# Side-chain swaps in a nanobody against an archaeal endonuclease-like protein

The target is a PD-(D/E)XK endonuclease-like domain-containing protein from a Thermoprotei archaeon, possibly a single domain of it.

Target sequence: MSVTHIASRALGLVVECLEALRRVISWFEEARRSPRSVTVTEVARRIASPRSHGGSAEAGRRAHNVWGDPFDACSRAEHWTPLPLAYRLEGVWIYGVADLVRFVNGVPLEVVELKYYENPDRYSIAQVRIYAWLTARCFACRPRAYLVLGWDGRRYGHRLEVEYTPEEVEGEVKSVLRRLEGLNKA

Starting nanobody: QVQLQESGGGLVQAGGSLRLSCAASGTLYNVQISGWYRQAPGKERELVAGIDSGGITFYADSVKGRFTISRDNAKNTVYLQMNSLKPEDTAVYYCAVEADGPDDPRRVVPYWGQGTQVTVSS

The predicted pose of the binder on its target:
């Protein structure tokens, strides 16, 4: 493999990543304005209601204060960033901002949901599975899904890999959307 | 009252396998998550594996690929299959179940077993 071929392939991957990123940001902005849209949190709540964890709202906000620029993701060997995501399913936009996505050479490999509390719950499991599904659809990839617990803004206590397939999650999301449509038609 | 009963712990050589079981003696209402924690001497208790009421599993990185959690809904029993055991897996393993509170179904009530010792010799 020549140096010219390697350089050309590397540029092609950067271009593909930038195109996907621009598309998903455009979709996110369209979804936020659409009357036919739901957030990831709204879908997750219909799968499992949030439970009280005894923390303060301030602790939760500090736990989620993570910075990154998505546009750095495509040109770096490794980059962690929050990621706006949107995908249209059965005429409805599903959208939200993933807490963290790990890009390696322009490819999302890991999707992470960060929580300040120490114990997993069904709501946070649903959230990370939905974000992993959105990432898989938007970037044509299969990231691993992680739930990070006890996050205090700098360090975490536990990291748990949550099992999923994009097909299973898509089926769950479709089920939620159909229930919401059925209630509106009644 | 509800009591959780672990079984299947013991002494095993490195590379070996054990299967832990956890059964409830009593009625649990609307179980949300069942799982296993472990605590080694001088360390904090850590979550090892869990399974929610929809069958979604999750694992600590240190055990992923070696341990498998499962649930038998007919027997209301939770299992932890532990393969490729390492000395670092030596700990007291606790079964934990989170279910609706008997007086307030909006609150999650944790139930804990007494623990079972797992010792992996080199």
């Amino acid at each position: 493999m020549s140096v010219t071929h390697i350089a050309s392939r590397a540029l092609g991957l950067v271009v593909e990543c930038l195109e996907a990123l621009r598309r998903v940001i455009s979709w996110f902005e369209e979804a936020r304005r659409s009357p036919r849209s739901v957030t990831v949190t709204e879908v997750a709540r219909r799968i499992a209601s949030p439970r009280s964890h005894g923390g303060s709202a301030e602790a939760g906000r500090r736990a989620h204060n993570v910075w990154g620029d998505p546009f750095d993701a495509c040109s770096r060997a490794e980059h962690w960033t929050p990621l706006p995501l949107a995908y249209r399913l059965e005429g409805v936009w599903i959208y939200g901002v993933a807490d963290l996505v790990r890009f390696v050479n322009g490819v999302p490999l890991e999707v992470v949901e960060l929580k300040y509390y120490e114990n997993p719950d069904r709501y946070s499991i649903a959230q990370v599975r939905i974000y992993a599904w959105l990432t898989a659809r938007c970037f044509a990839c299969r990231p691993r899904a992680y739930l990070v617990l006890g996050w205090d803004g700098r360090r975490y206590g536990h990291r748990l890999e949550v099992e999923y397939t994009p097909e299973e999650v898509e089926g769950e999301v479709k089920s939620v959307l159909r229930r919401l449509e059925g209630l509106n038609k009644a | 009252q509800v009591q959780l009963q672990e079984s299947g712990g013991g002494l095993v050589q490195a590379g070996g396998s054990l299967r832990l079981s956890c059964a409830a003696s009593g009625t649990l209402y609307n179980v949300q998550i069942s799982g296993w924690y472990r605590q080694a001497p001088g360390k904090e208790r850590e979550l090892v594996a869990g399974i929610d009421s929809g069958g979604i599993t999750f694992y600590a990185d240190s055990v992923k690929g070696r341990f498998t959690i499962s649930r038998d809904n007919a027997k209301n029993t939770v299992y932890l299959q532990m393969n490729s055991l390492k000395p670092e897996d030596t700990a007291v393993y606790y079964c934990a179940v989170e279910a609706d509170g008997p007086d307030d179904p909006r609150r999650v009530v944790p139930y804990w077993g007494q623990g079972t010792q797992v010792t992996v010799s080199s």

The site spans target helices, strands and loops. Pro120, Ile125, Leu160 and Val162 form a nonpolar patch, accompanied by charged residues such as Arg51, Arg122, Arg159, Glu161 and Glu163. The nanobody meets this surface with its three complementarity-determining regions (CDRs) and part of its framework. Numbering is sequential along each chain and follows no antibody scheme.

All structures and outcomes here are computational predictions, untested by experiment. Each variant is built from and compared with the parent sequence, the best design up to that point.

## CDR3 and target Arg51

The first variant has leucine in place of Pro105, whose backbone hydrogen-bonds to target Arg51, and glutamine in place of Arg107, which has no lasting target contact. It ranks lower. The model cannot place it reliably, and the effects of the two swaps cannot be separated.

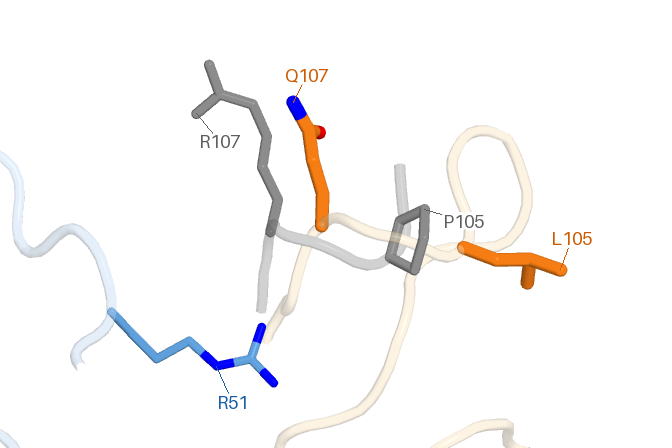
Leucine at 105 and glutamine at 107 are overlaid on the parent's pose near target Arg51, with old side chains gray, new ones orange and target residues blue. Here and below, any dashes link polar atoms that lie close in one sampled model; the description keeps to bonds found in a majority of the models.

Tyrosine in place of Pro105 changes only the residue that bonds to target Arg51. Predicted binding is weaker, and the binding position is uncertain. Since both replacements accompany a loss, proline's rigid ring may help shape the loop.

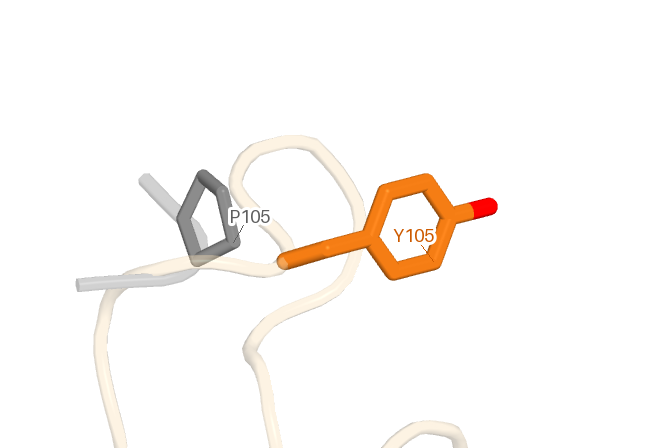
Tyrosine at 105 is overlaid on the parent's pose, with no target residue near enough to draw.

## CDR2, CDR1 and the surface around target Arg122

The next variant puts arginine in place of Gly54, which makes no consistent contact, and valine in place of Ile56, which rests against target Ile125 and Arg129. Predicted affinity rises sharply, and this becomes the parent sequence. Arg54 lies against target Ile47 and Glu172, forming a salt bridge with the latter, while Val56 keeps isoleucine's partners. Binder Gln32 now touches and hydrogen-bonds to target Arg122, although binder Asp52 loses its salt bridge to that residue and binder Tyr37 its hydrogen bond to target Asn119. The added reach at 54 may contribute, but neither swap is tested alone.

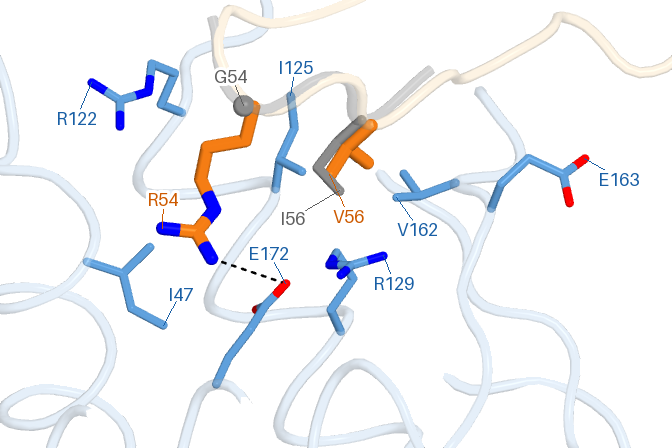
Arginine at 54 and valine at 56 appear with target residues including Ile47, Arg122, Ile125, Arg129 and Glu172.

Glycine in place of Ser53 removes a side chain that hydrogen-bonds to target Arg122. The modelled interaction gets much weaker, and no dependable arrangement emerges. This particular parent may rely on the bond, or tolerate extra loop flexibility poorly.

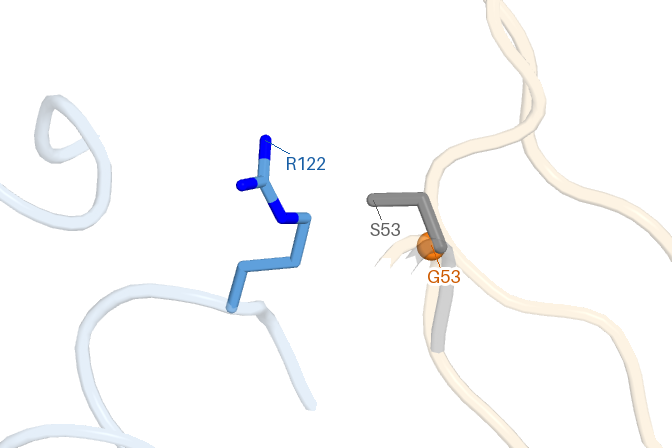
Glycine at 53 is superimposed on the parent's pose beside target Arg122.

Another variant carries leucine in place of Ile33, which sits against target Pro120 and Asp121, and threonine in place of Val108, which touches target Arg51. It ranks far lower, with its placement unresolved. Altered branching at 33 or added polarity at 108 could be responsible.

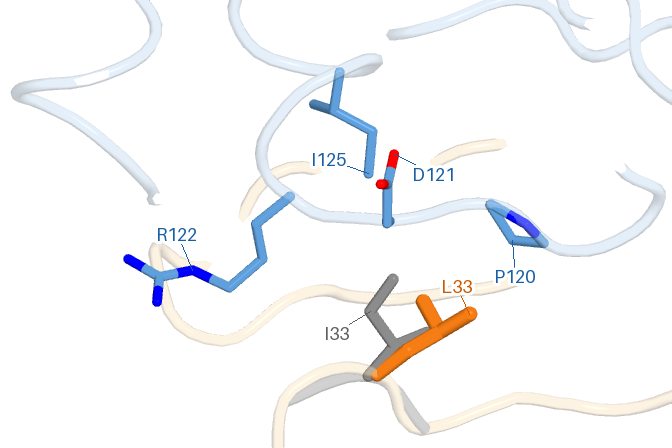
Leucine at 33 is laid onto the parent's pose near target Pro120, Asp121, Arg122 and Ile125.

Leucine in place of Phe58 changes the residue covering target Pro120, Ile125, Leu160 and Val162. Predicted affinity falls steeply. The new contacts are uncertain, but a smaller aliphatic side chain probably covers this broad patch less well than a flat ring.

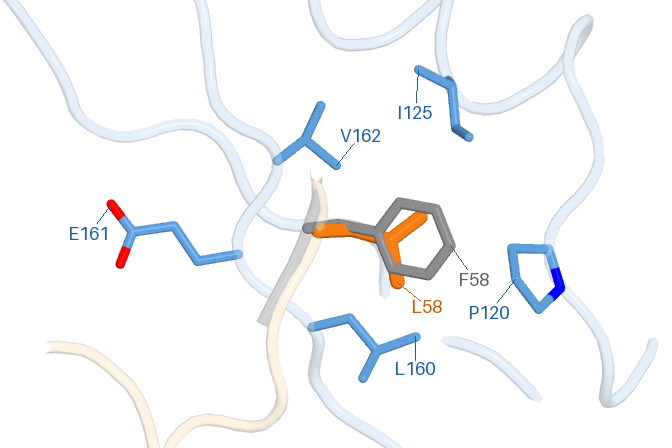
Leucine at 58 is shown with target Pro120, Ile125, Leu160, Glu161 and Val162.

Threonine in place of Val56 comes with phenylalanine in place of Thr57. The valine contacts target Ile125 and Arg129, while Thr57 shares a backbone hydrogen bond with target Glu163. Predicted binding is far weaker, and the model settles on no clear complex. A hydroxyl beside the target's isoleucine, or a bulky nonpolar ring beside its glutamate, may be a poor match.

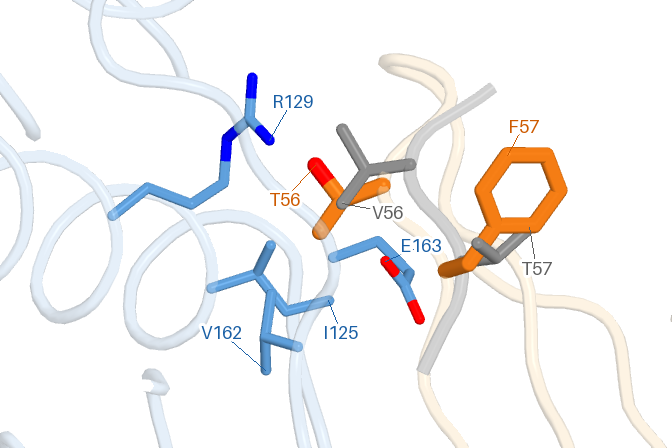
Threonine at 56 and phenylalanine at 57 are overlaid on the parent's pose with target Ile125, Arg129, Val162 and Glu163.

Alanine in place of Asp52 shortens a residue lying against target Arg122. The variant ranks much lower and cannot be positioned with confidence. Even without a salt bridge in this parent, the aspartate may offset the arginine's charge or support the CDR2 turn.

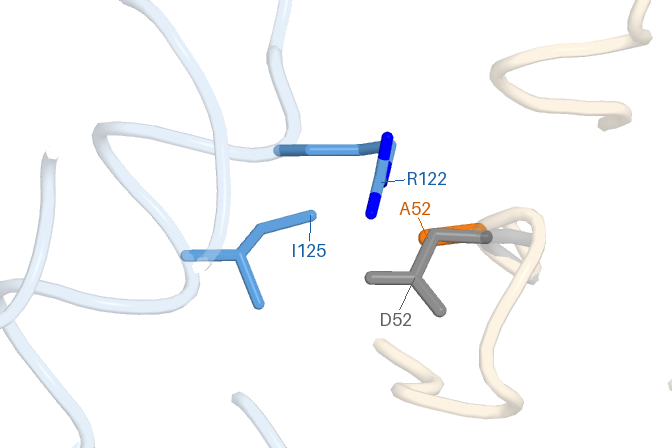
Alanine at 52 is superimposed on the parent's pose near target Arg122 and Ile125.

Glycine in place of Arg54, the partner of target Ile47 and Glu172, is combined with tyrosine in place of Phe58 on the nonpolar patch. Predicted affinity is far lower, with no trustworthy geometry. Burying a hydroxyl could be costly, as could returning to glycine at 54, and the pairing leaves the cause open.

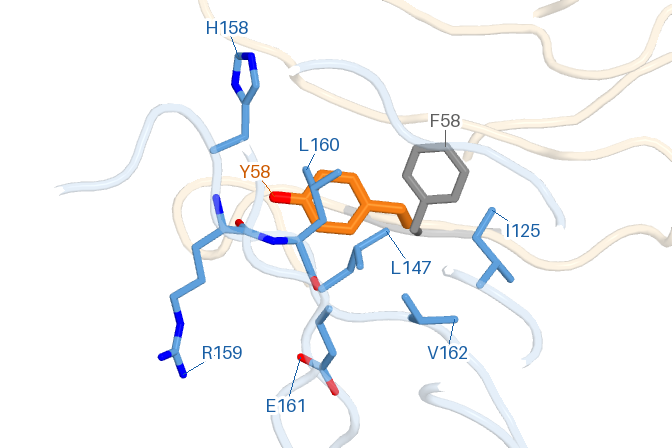
Tyrosine at 58 is laid onto the parent's pose among target residues including Ile125, Leu147, Leu160 and Val162.

Glycine in place of Ile33 removes the side chain that meets target Pro120 and Asp121. The modelled interaction gets far weaker. No reliable structure results, but lost nonpolar contact and a looser backbone are both plausible causes.

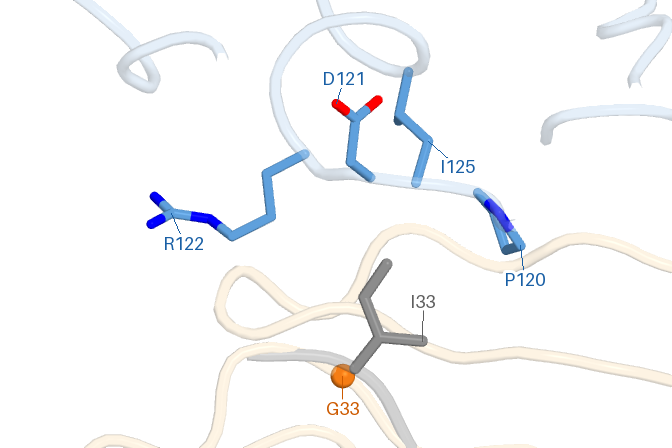
Glycine at 33 is overlaid on the parent's pose with target Pro120, Asp121, Arg122 and Ile125.

## CDR2 along target Glu161 and Glu163

Arginine in place of Thr57 alters the residue whose backbone pairs with that of target Glu163. Predicted binding is much stronger, and the swap is carried into the parent sequence. Arg57 keeps the backbone bond, lies along the glutamate and forms a salt bridge with it. The gain belongs to this swap alone, and probably reflects a complementary charge added where the backbones already align.

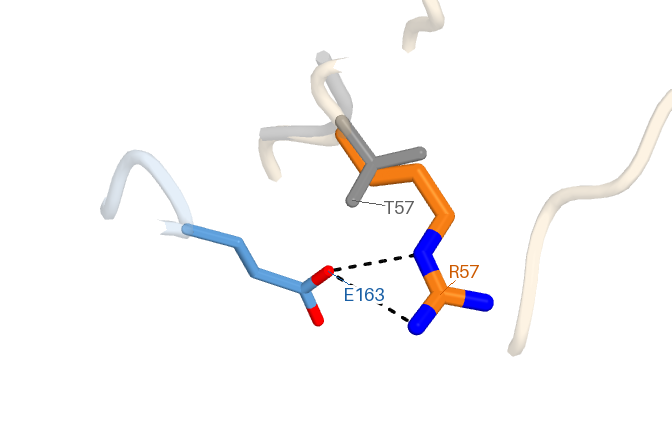
Arginine at 57 is shown beside target Glu163.

The following variant has lysine in place of Arg54 and asparagine in place of Arg57, which form salt bridges with target Glu172 and Glu163 respectively. Predicted affinity falls. Lys54 loses target Ile47 and Glu172 yet remains, like the arginine, near the positive charge of target Arg122. Asn57 still touches target Glu163, keeping the backbone bond and adding another hydrogen bond, but cannot form a salt bridge. Either lost charge pair might matter.

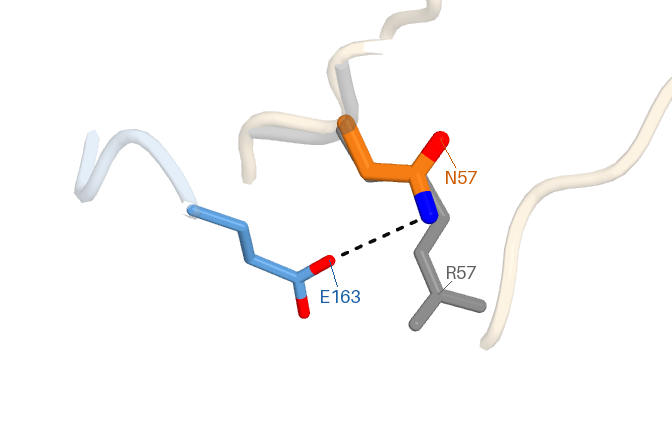
Asparagine at 57 appears with target Glu163.

Lysine in place of Arg54 is then paired with asparagine in place of Tyr59, whose backbone bonds to that of target Glu161. The ranking is about the same, and the parent sequence is retained. Asn59 keeps the backbone bond, which needs no aromatic ring. Lys54 again lacks arginine's favorable contacts, binder Gln32 loses its hydrogen bond to target Arg122, and binder Lys64 approaches the like charge of target Arg144. The contacts do not explain why this costs so little. The result does suggest that the bridge to target Glu172 is dispensable here, and that the preceding loss owes more to Asn57.

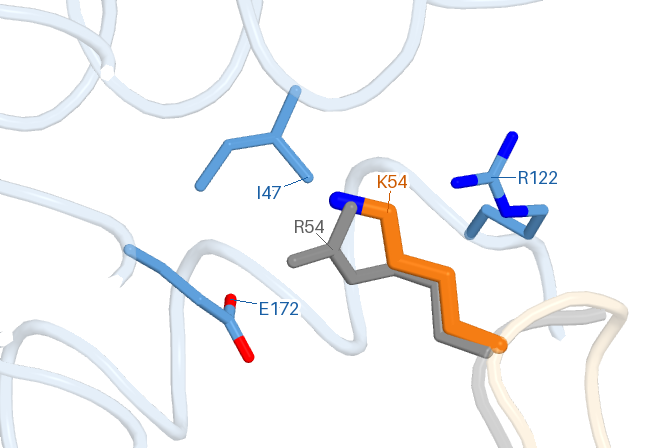
Lysine at 54 is shown with target Ile47, Arg122 and Glu172.

## The loops facing target Pro120 to Arg122

Phenylalanine goes in place of both Gln32, which hydrogen-bonds to target Arg122, and Arg54, which reaches target Ile47 and Glu172. This variant ranks far lower, and its docking is uncertain. Bulky nonpolar rings may suit these largely charged surroundings poorly, though neither can be blamed individually.

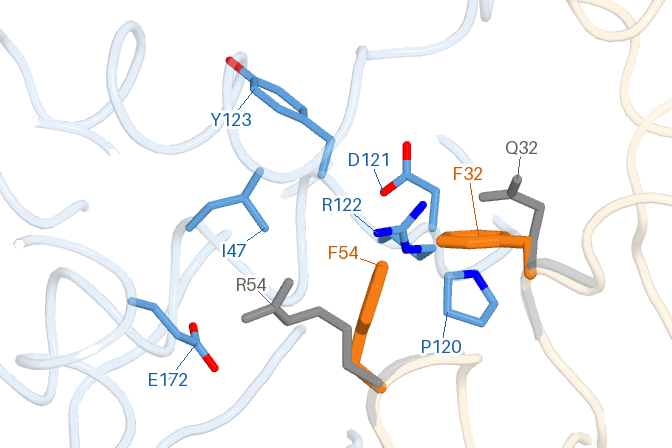
Phenylalanines at 32 and 54 are overlaid on the parent's pose near target residues including Ile47, Arg122, Tyr123 and Glu172.

Glycine in place of Ser53, the hydrogen-bond partner of target Arg122, recurs in the parent that carries Arg57. Predicted affinity is essentially unchanged, and the serine stays. Gly53 only grazes the target arginine. Because the same swap is very costly alongside Thr57, the added salt bridge at 57 may anchor CDR2 well enough to compensate.

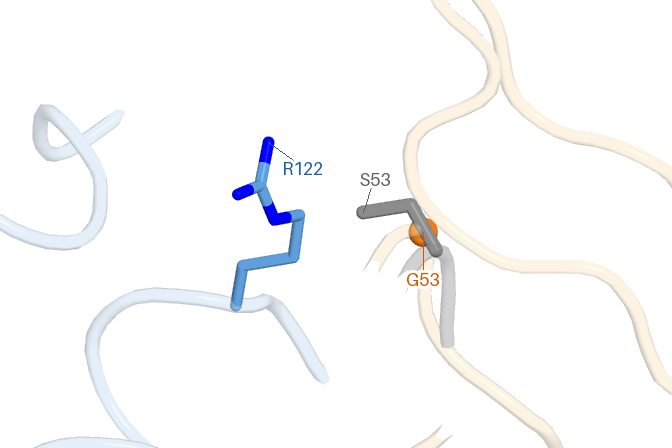
Glycine at 53 is shown beside target Arg122.

Threonine in place of Ile33 puts a smaller, polar side chain at the contact with target Pro120 and Asp121. Predicted binding is much weaker. Thr33 holds no persistent contact, and although binder Arg54 no longer sits near the like charge of target Arg122, any relief appears insufficient. Together with the leucine and glycine variants, this points to a need for isoleucine's nonpolar bulk and perhaps its shape.

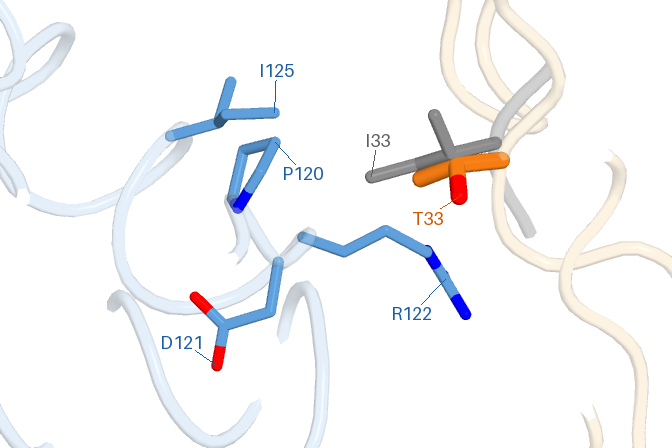
Threonine at 33 appears with target Pro120, Asp121, Arg122 and Ile125.

## The whole interface

The best design has arginine in place of Gly54, valine in place of Ile56 and arginine in place of Thr57, and its predicted affinity is far higher than that of the starting nanobody.

Final sequence: QVQLQESGGGLVQAGGSLRLSCAASGTLYNVQISGWYRQAPGKERELVAGIDSRGVRFYADSVKGRFTISRDNAKNTVYLQMNSLKPEDTAVYYCAVEADGPDDPRRVVPYWGQGTQVTVSS

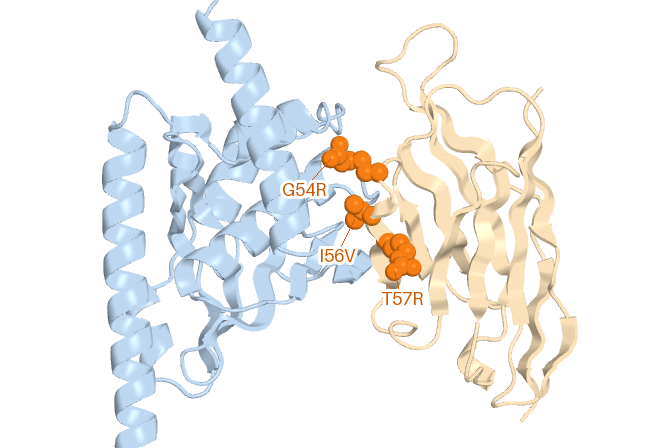
The final complex shows the target in pale blue and the binder in pale orange, with side chains that differ from the start as orange spheres.

The predictions favor a nonpolar core, with binder Phe58 over target Pro120, Ile125, Leu160 and Val162, supported by binder Ile33, Leu47 and Val56. Beside it they favor backbone pairing at binder positions 57 and 59, reinforced by complementary charge, most clearly Arg57 against target Glu163. Binder Asp61 and Lys64 also pair with target Arg159 and Glu161, though neither is varied. Around target Arg122, the preferred binder residues are the polar Gln32, Asp52 and Ser53. Arginine at 54 is favored jointly with Val56, although with Arg57 present, lysine at 54 with asparagine at 59 is tolerated, as is glycine at 53.

The predictions argue against shrinking binder Ile33, Asp52 or Phe58, and against replacing Pro105. Less certainly, since the evidence comes from paired swaps, they disfavor phenylalanine at 32, 54 or 57 and added hydroxyl groups at 56, 58 or 108.